The target is HspR, a bacterial transcriptional repressor.

Target sequence: MNEEKHRPRYVIHIAAELVGVKTHTLRYYERSGLVKPQRSPGNIRLYSEDDLETLRRVRNLMDDLGVNMAGVEVINNMLEKMTEMAREVDRLHAELRRLQQE

Starting minibinder sequence: SIGVIKRAIKIYLAVPKIFELLLALIAAQAASRSGSKDKKKKGKKRMKELEKSIKKRKKALKKMYDKEKDKANKALAKKYLAIIDLVLAFIAQ

Here is the predicted structure of the unmutated complex.
């Protein structure tokens, strides 16, 4: 697991600049459930590298391809499920190897 | 059982290919709504190709479901077939 990608690093105005959107757009994405940045003491949003990757995907889908918010939610849910399935395949392969090494 | 595990792996490996096609279909639908007449025509052709591929792979997964005797594996296949149908319904609206 790459913990560096999940580490909170960027305050909202830096994250907005790095993604190429306005700060109110990032707040809108958060209200809509498309990103969930961590909060520091003092209730300041801190975005990770993984959050920026998700935000760039959301921006590209909506601005470049014209996918609406509901469509972005469907896409993100499917991508999450694909990650879960890959983990389950790895677990099952390990279990299969264990059973075959009697 | 080794056989049950192998069939579960086959189910889990079949679904990501269908999801990739569904993701491409969503993107193609969005693209087909804009641009020139040629771009809209190419987008519609791409959608038809993707729908055909999705139908073929969904049918294979349905066959795995129909033949599956293990209760957990059968529930797993049923779950993903239902998700695929929900996404297809979303795209169709």
């Amino acid at each position: 697991m790459n913990e560096e990608k999940h580490r909170p690093r960027y305050v909202i105005h830096i994250a907005a600049e790095l993604v190429g959107v306005k700060t109110h757009t990032l707040r809108y994405y958060e209200r809509s459930g498309l990103v969930k940045p961590q909060r520091s003491p003092g209730n300041i949003r801190l975005y990770s590298e993984d959050d920026l990757e998700t935000l760039r995907r959301v921006r590209n889908l909506m601005d470049d391809l014209g996918v609406n918010m509901a469509g972005v939610e469907v896409i993100n849910n499917m991508l999450e499920k694909m990650t879960e399935m890959a983990r389950e395949v790895d677990r099952l392969h390990a279990e299969l190897r264990r059973l075959q090494q009697e | 059982s080794i056989g049950v595990i192998k069939r579960a792996i086959k189910i889990y490996l079949a679904v990501p290919k269908i999801f990739e096609l569904l993701l491409a279909l969503i993107a193609a639908q969005a693209a087909s709504r804009s641009g020139s007449k040629d771009k809209k025509k190419k987008g519609k052709k791409r959608m038809k190709e993707l729908e055909k591929s999705i139908k073929k792979r969904k049918k294979a997964l349905k066959k795995m479901y129909d033949k599956e005797k293990d209760k957990a594996n059968k529930a797993l296949a049923k779950k993903y077939l239902a998700i695929i149908d929900l996404v297809l319904a979303f795209i169709a609206q």

Every structure here is predicted, and every binding outcome is computed from those modelled interfaces rather than measured.

## Trial 1: K6N and I26L

On the binder's first helix, K6 rests against target L96 and I26 against target I75. Do K6N and I26L together give better predicted affinity than the starting design has?

Result: No, poorer predicted affinity, so the start remains the incumbent. Both new residues keep the same partners. The contacts do not explain the loss, and neither change can be blamed alone.

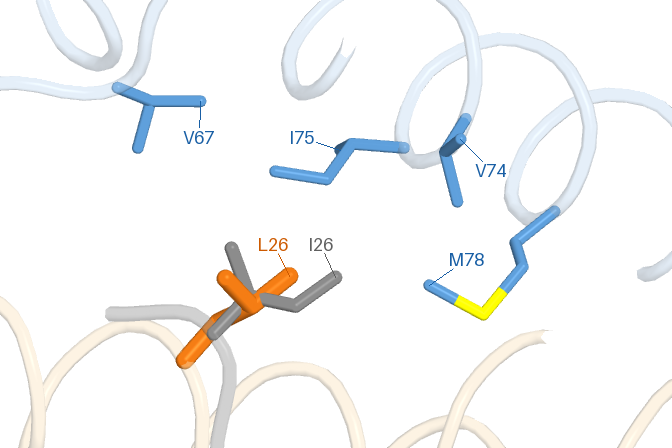
I26L near target V67, V74, I75 and M78, with the old side chain gray, the new one orange and target residues blue. Throughout, dashed lines are the polar contacts of just the one model drawn; a bond that most other predictions lack is treated as absent in the text.

## Trial 2: K6I and L22Y

Binder K6 meets target L96, while L22, further along helix 1, meets target M78. After K6I and L22Y, is the binder expected to bind more or less avidly?

Result: Less avidly, the prediction suggests, and both changes are dropped. I6 only grazes target L96, while Y22 stays on M78. Binder I26 gains target L65, but binder F19 and F90 lose target K81 and G71, respectively. The bulkier tyrosine may disturb nearby packing, though losing the lysine could also matter.

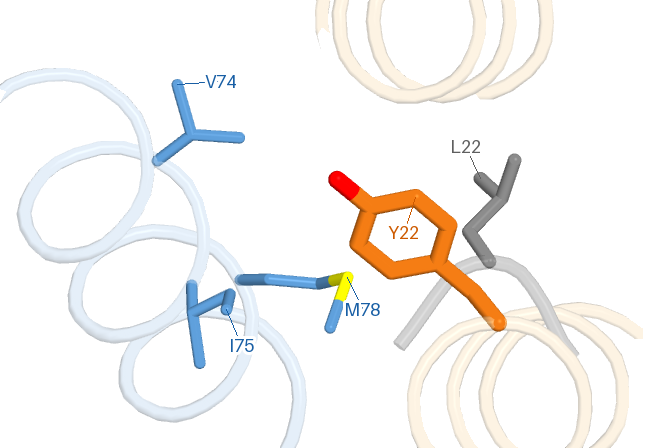
L22Y with target V74, I75 and M78.

## Trial 3: P16W and I83E

Binder P16, in helix 1, touches target M85, and I83, in helix 3, touches target K81. Before P16W and I83E go on the order sheet, do they hurt predicted binding?

Result: No, they are predicted to help, and this variant becomes the incumbent. W16 spreads across target M82, M85 and A86, and E83 adds a salt bridge to K81, although binder L13 and E20 lose their contacts. Replacing proline may steady the helix while the ring covers nonpolar surface, and the charge pair may contribute too. This trial cannot divide the credit.

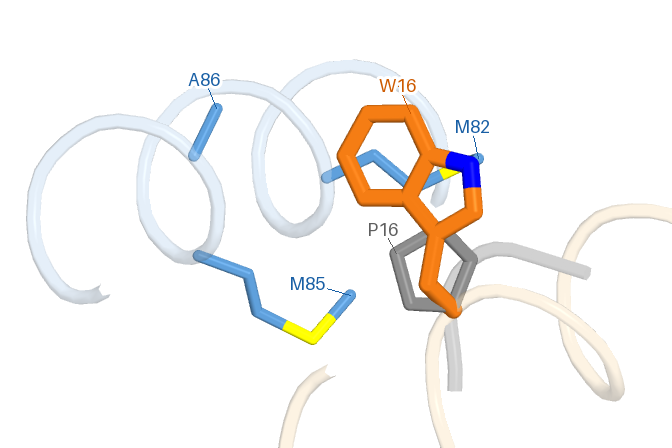
P16W with target M82, M85 and A86.

## Trial 4: A30W

In the incumbent, A30 sits late in helix 1 against target V67. Is the A30W variant predicted to be a stronger or weaker binder?

Result: Neither, it is modelled about on par, and alanine stays. W30 leans on target L65 instead, so the large ring may simply trade one nonpolar contact for another.

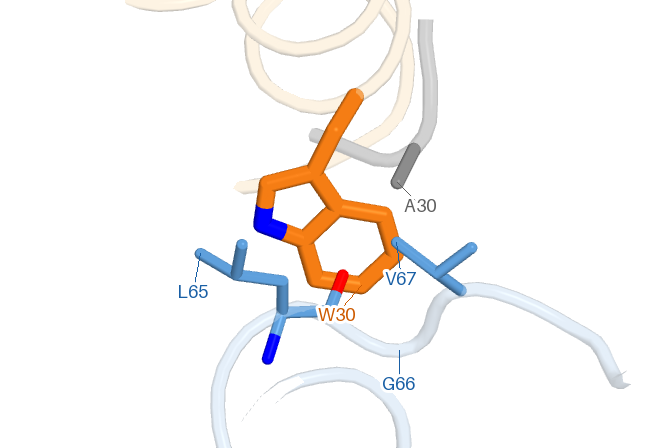
A30W with target L65, G66 and V67.

## Trial 5: L23I

Binder L23, on helix 1, nestles against target I75 and M78. Does modelled binding survive L23I intact?

Result: Yes, and it is predicted to improve, so L23I joins the incumbent. I23 keeps both partners and reaches target L79, while binder I26 gains target V74 and binder A30 gains target G66. Isoleucine is the same size as leucine but branches nearer the backbone, a shape that may fit this patch better.

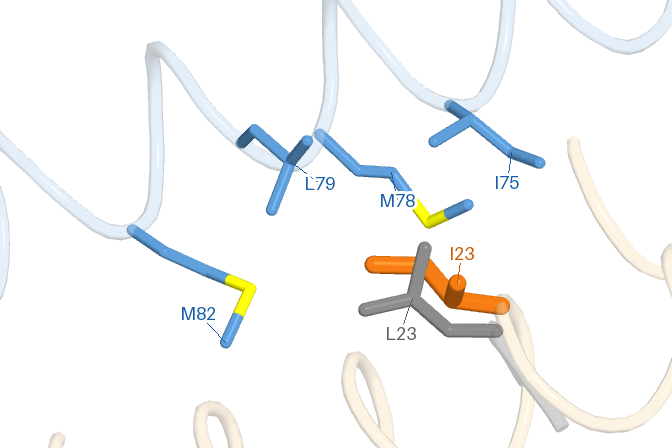
L23I with target I75, M78, L79 and M82.

## Trial 6: W16Y and A30G

Binder W16 covers target M82, M85 and A86, and binder A30 adjoins the target's loop at G66 and V67. Do W16Y and A30G give better computed affinity than the incumbent has?

Result: No, about equal computed affinity, and neither is kept. Y16 holds only target M82, and G30 merely brushes the loop. Binder E20 regains target M82, however, and binder A31 forms a backbone-to-backbone hydrogen bond with target L65, which may offset the losses.

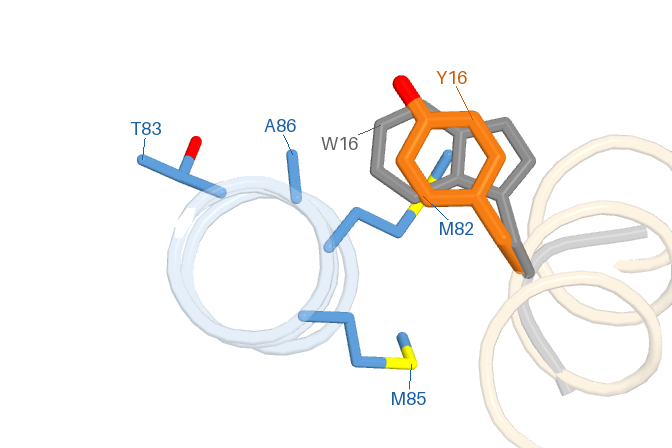
W16Y with target M82, T83, M85 and A86.

## Trial 7: I5A

Early in helix 1, binder I5 lies against target L92, E95 and L96. After I5A, does the modelled binder bind more or less avidly?

Result: Apparently neither; predicted binding looks unchanged, and I5 stays. Alanine retains only target L96. Binder I2 gains target Q100, while binder E83 loses its packing against target K81. A large side chain seems dispensable at position 5.

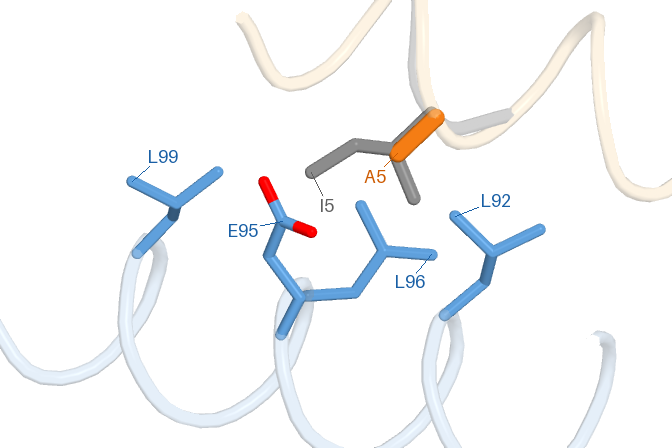
I5A with target L92, E95, L96 and L99.

## Trial 8: W16F

The double ring of binder W16 spans target M82, M85 and A86. If we order W16F, should we expect binding to suffer?

Result: No, the change is essentially neutral in the prediction, and W16 stays. F16 gives up target A86 but keeps both methionines. Their flexible, sulfur-containing side chains generally pair well with aromatic rings, and a single ring appears to be enough.

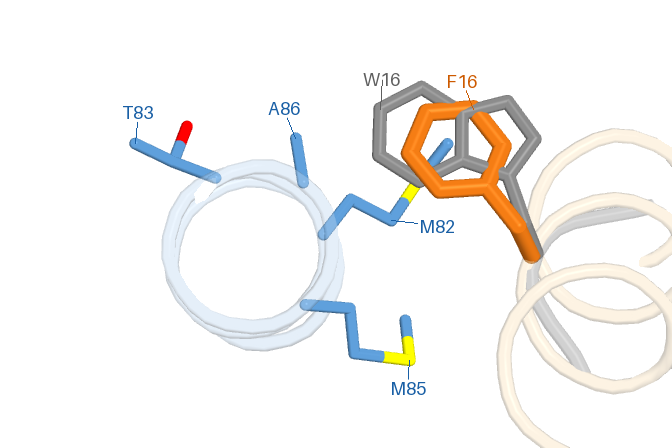
W16F with target M82, T83, M85 and A86.

## Trial 9: Y12M and F90V

Binder Y12, in helix 1, contacts target M85, E88, V89 and L92. Binder F90, in helix 3, covers target A70, G71 and V74. Is the variant with Y12M and F90V a stronger or weaker predicted binder than the incumbent?

Result: Neither, it is computed to be about level, and the incumbent stands. M12 loses target L92, V90 only skims target V74, and binder W16 loses target M85. The thinner contacts do not explain the tie, but neither original ring seems essential.

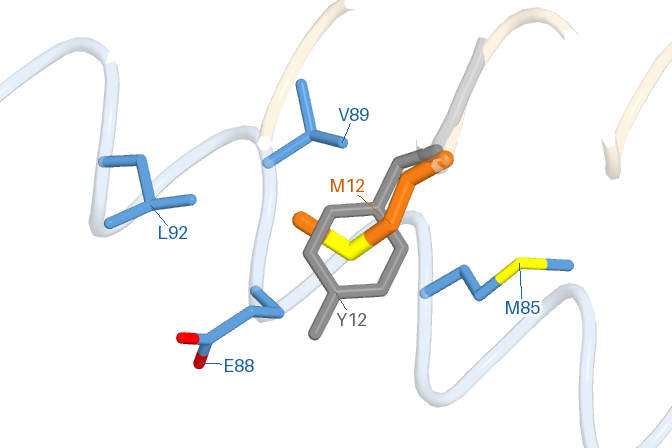
Y12M with target M85, E88, V89 and L92.

## Trial 10: I91L

Binder I91, near the end of helix 3, makes no consistent contact with the target. Does predicted binding survive I91L intact?

Result: Yes, intact in the model, and I91 is retained. Leucine finds no lasting partner either. Moving a side chain's branch point probably matters little where there is no target surface to fit.

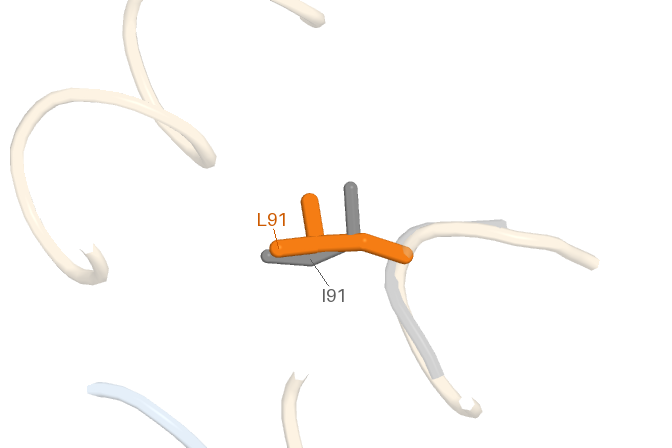
I91L, with no target residue close enough to be drawn.

## Trial 11: I5N and F90Y

Binder I5 touches target L92, E95 and L96, while binder F90 lies over target A70, G71 and V74. Do I5N and F90Y give better predicted affinity than the incumbent has?

Result: No, predicted affinity is about equal, and neither is adopted. Y90 keeps those partners and adds hydrogen bonds to target N68 and the backbone of G71. N5 loses target E95, and binder I2 picks up target Q100. The new hydrogen bonds may only repay the cost of taking polar groups out of water, or the two changes may cancel.

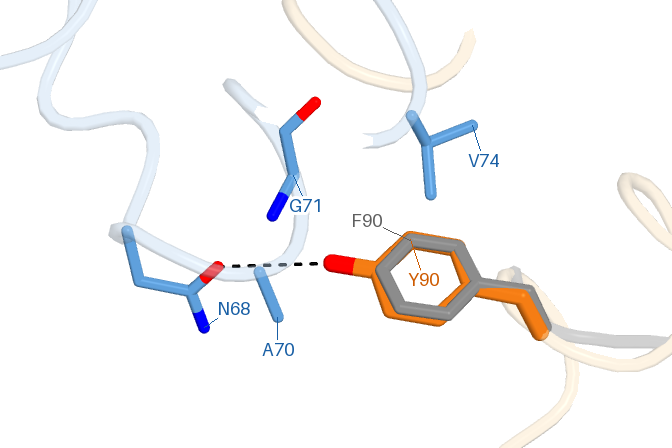
F90Y with target N68, A70, G71 and V74.

## Trial 12: I26H

Binder I26 sits against target V74 and I75. After I26H, should we expect the binder to bind more or less avidly?

Result: Less avidly, by the prediction, so I26 stays. H26 reaches target V67 and G71 and keeps I75, but loses V74. A flat, polar ring probably suits this greasy patch less well than isoleucine does. Leucine also appeared here in a losing pair, so shape may matter alongside polarity.

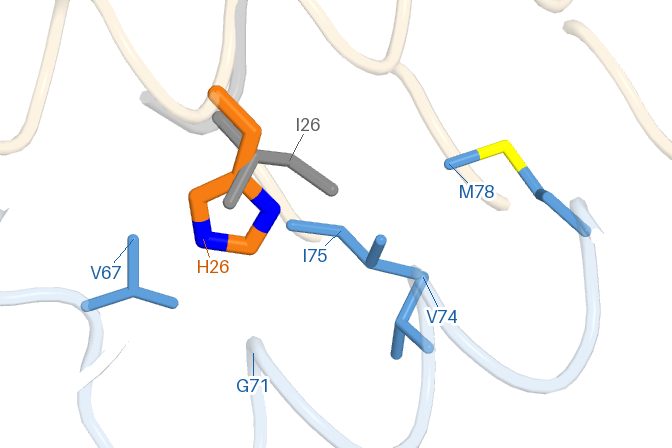
I26H with target V67, G71, V74, I75 and M78.

## Trial 13: I23V

Binder I23 contacts target I75, M78 and L79. Before I23V goes on the order sheet, does it hurt computed binding?

Result: No, it is predicted to be essentially neutral, and I23 remains. V23 keeps target I75 and M78 but falls short of L79. Valine shares isoleucine's branch at the beta carbon, which suggests that this shape, more than the L79 contact, explains the earlier gain over leucine.

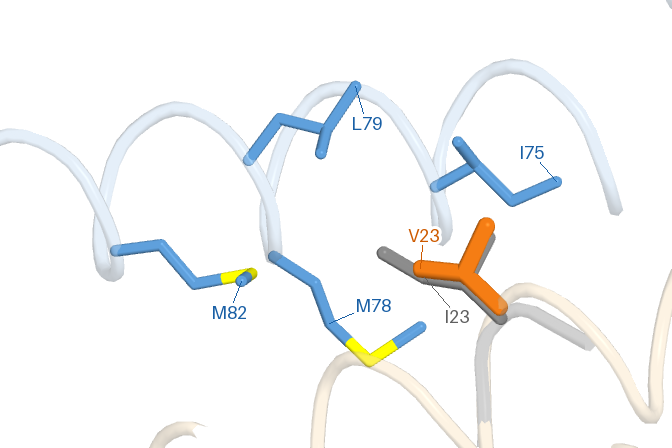
I23V with target I75, M78, L79 and M82.

## Trial 14: I2W

At the tip of helix 1, binder I2 meets target L96 and L99. Is the I2W variant modelled as a stronger or weaker binder than the incumbent?

Result: Neither, the two are predicted to be on par, and I2 stays. W2 keeps target L96 and exchanges L99 for Q100. Extra bulk may bury little useful surface so near the end of the helix.

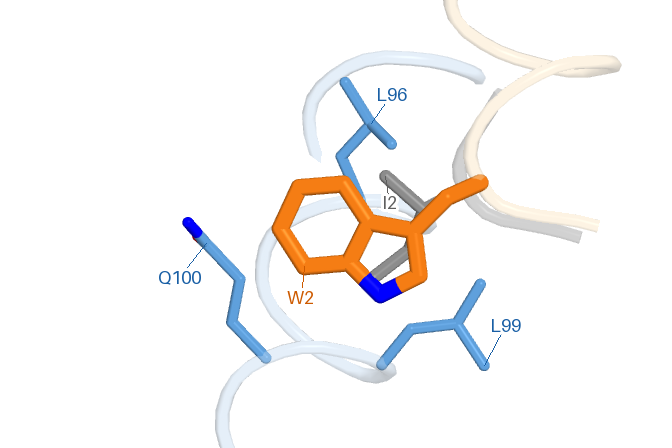
I2W with target L96, L99 and Q100.

## Trial 15: A27I

Binder A27, on helix 1, makes only glancing contact with target L65 and V67. Does predicted binding survive A27I intact?

Result: Yes, and it improves in the model, so A27I enters the incumbent. I27 settles against target L61 and L65. The larger nonpolar side chain probably fills space beside these leucines that alanine's methyl group leaves open.

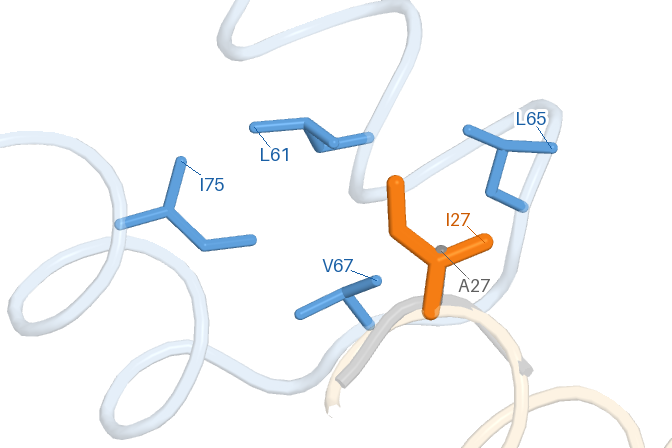
A27I with target L61, L65, V67 and I75.

## Trial 16: I2Y

Binder I2 still rests on target L96 and L99. Does I2Y give better computed affinity than the new incumbent has?

Result: No, about equal computed affinity, and the change is set aside. Y2 contacts target L96 and hydrogen bonds to Q100, but leaves L99. A hydrogen bond at the edge of the interface competes with water and may bring little net benefit.

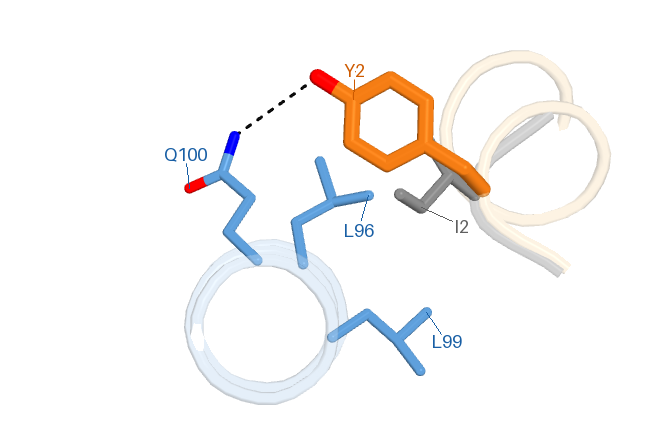
I2Y with target L96, L99 and Q100.

## Trial 17: Y12E

Binder Y12 lies across target M85, E88, V89 and L92. After Y12E, is the binder predicted to bind more or less avidly?

Result: Apparently neither; modelled binding looks unchanged, and Y12 stays. E12 keeps only target E88 and V89, placing its negative charge near that of E88, while binder L13 regains target V89. The contacts do not readily explain why lost packing and like charges are tolerated.

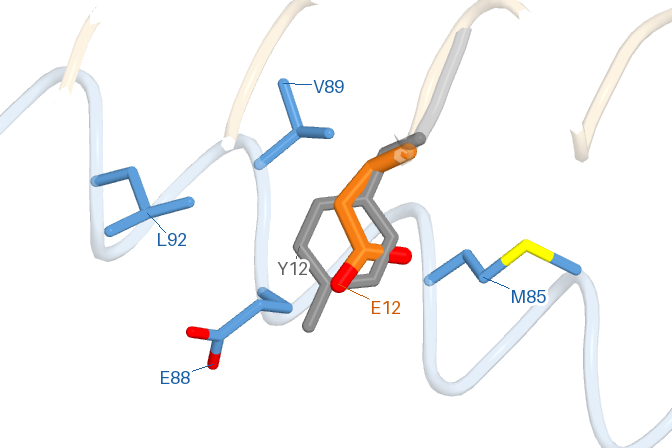
Y12E with target M85, E88, V89 and L92.

## Trial 18: L13K

In the incumbent, L13 on helix 1 has no regular partner on the target. Would ordering L13K cost us any predicted binding?

Result: No, it is computed to be essentially neutral, and L13 is kept. K13 just brushes target H93. Its charge can probably remain in water, clear of the nonpolar interface.

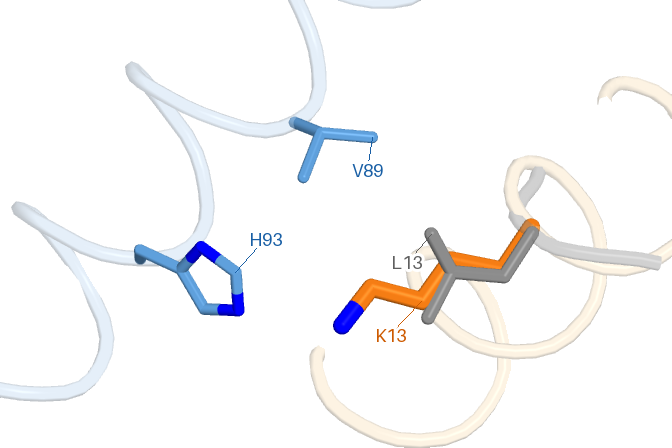
L13K with target V89 and H93.

## What this target wants

The best design overall carries P16W, L23I, A27I and I83E, and its predicted binding is far better than the start's, with a confidently modelled interface.

Final sequence: SIGVIKRAIKIYLAVWKIFELLIALIIAQAASRSGSKDKKKKGKKRMKELEKSIKKRKKALKKMYDKEKDKANKALAKKYLAEIDLVLAFIAQ

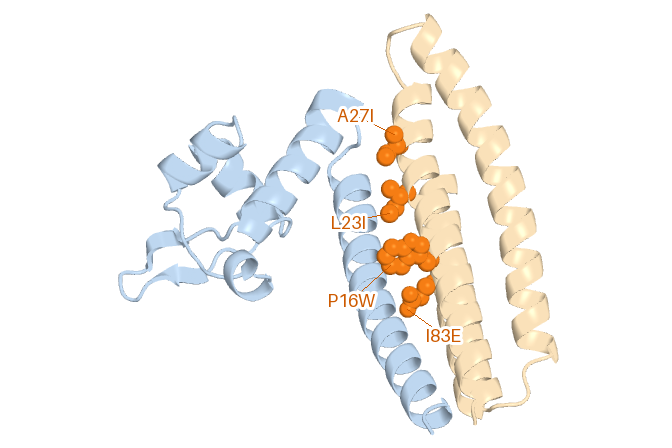
The final complex, with the target pale blue, the binder pale orange and the side chains that differ from the start as orange spheres.

The predictions favor a nonpolar face on binder helix 1, laid along the target's methionines and aliphatic residues. The clearest preferences are isoleucine or valine at binder position 23, against target I75 and M78; isoleucine at 26, against target V74 and I75; and isoleucine over alanine at 27, against target L61 and L65.

They also favor an aromatic ring at binder position 16, beside target M82 and M85, together with glutamate at 83, opposite target K81, though the shares of these two changes are unresolved. Binder I9, V15, F19, Y80 and V87 line the interface too, but their preferences are untested. Binder positions 2, 5, 12, 13, 30, 90 and 91 tolerate the changes tried, and extra bulk or hydrogen bonds there bring no clear predicted gain.

The predictions argue against histidine at binder position 26, and against K6N with I26L or K6I with L22Y, which makes keeping K6 and L22 the cautious choice. Above all, they favor beta-branched, nonpolar side chains at binder positions 23, 26 and 27.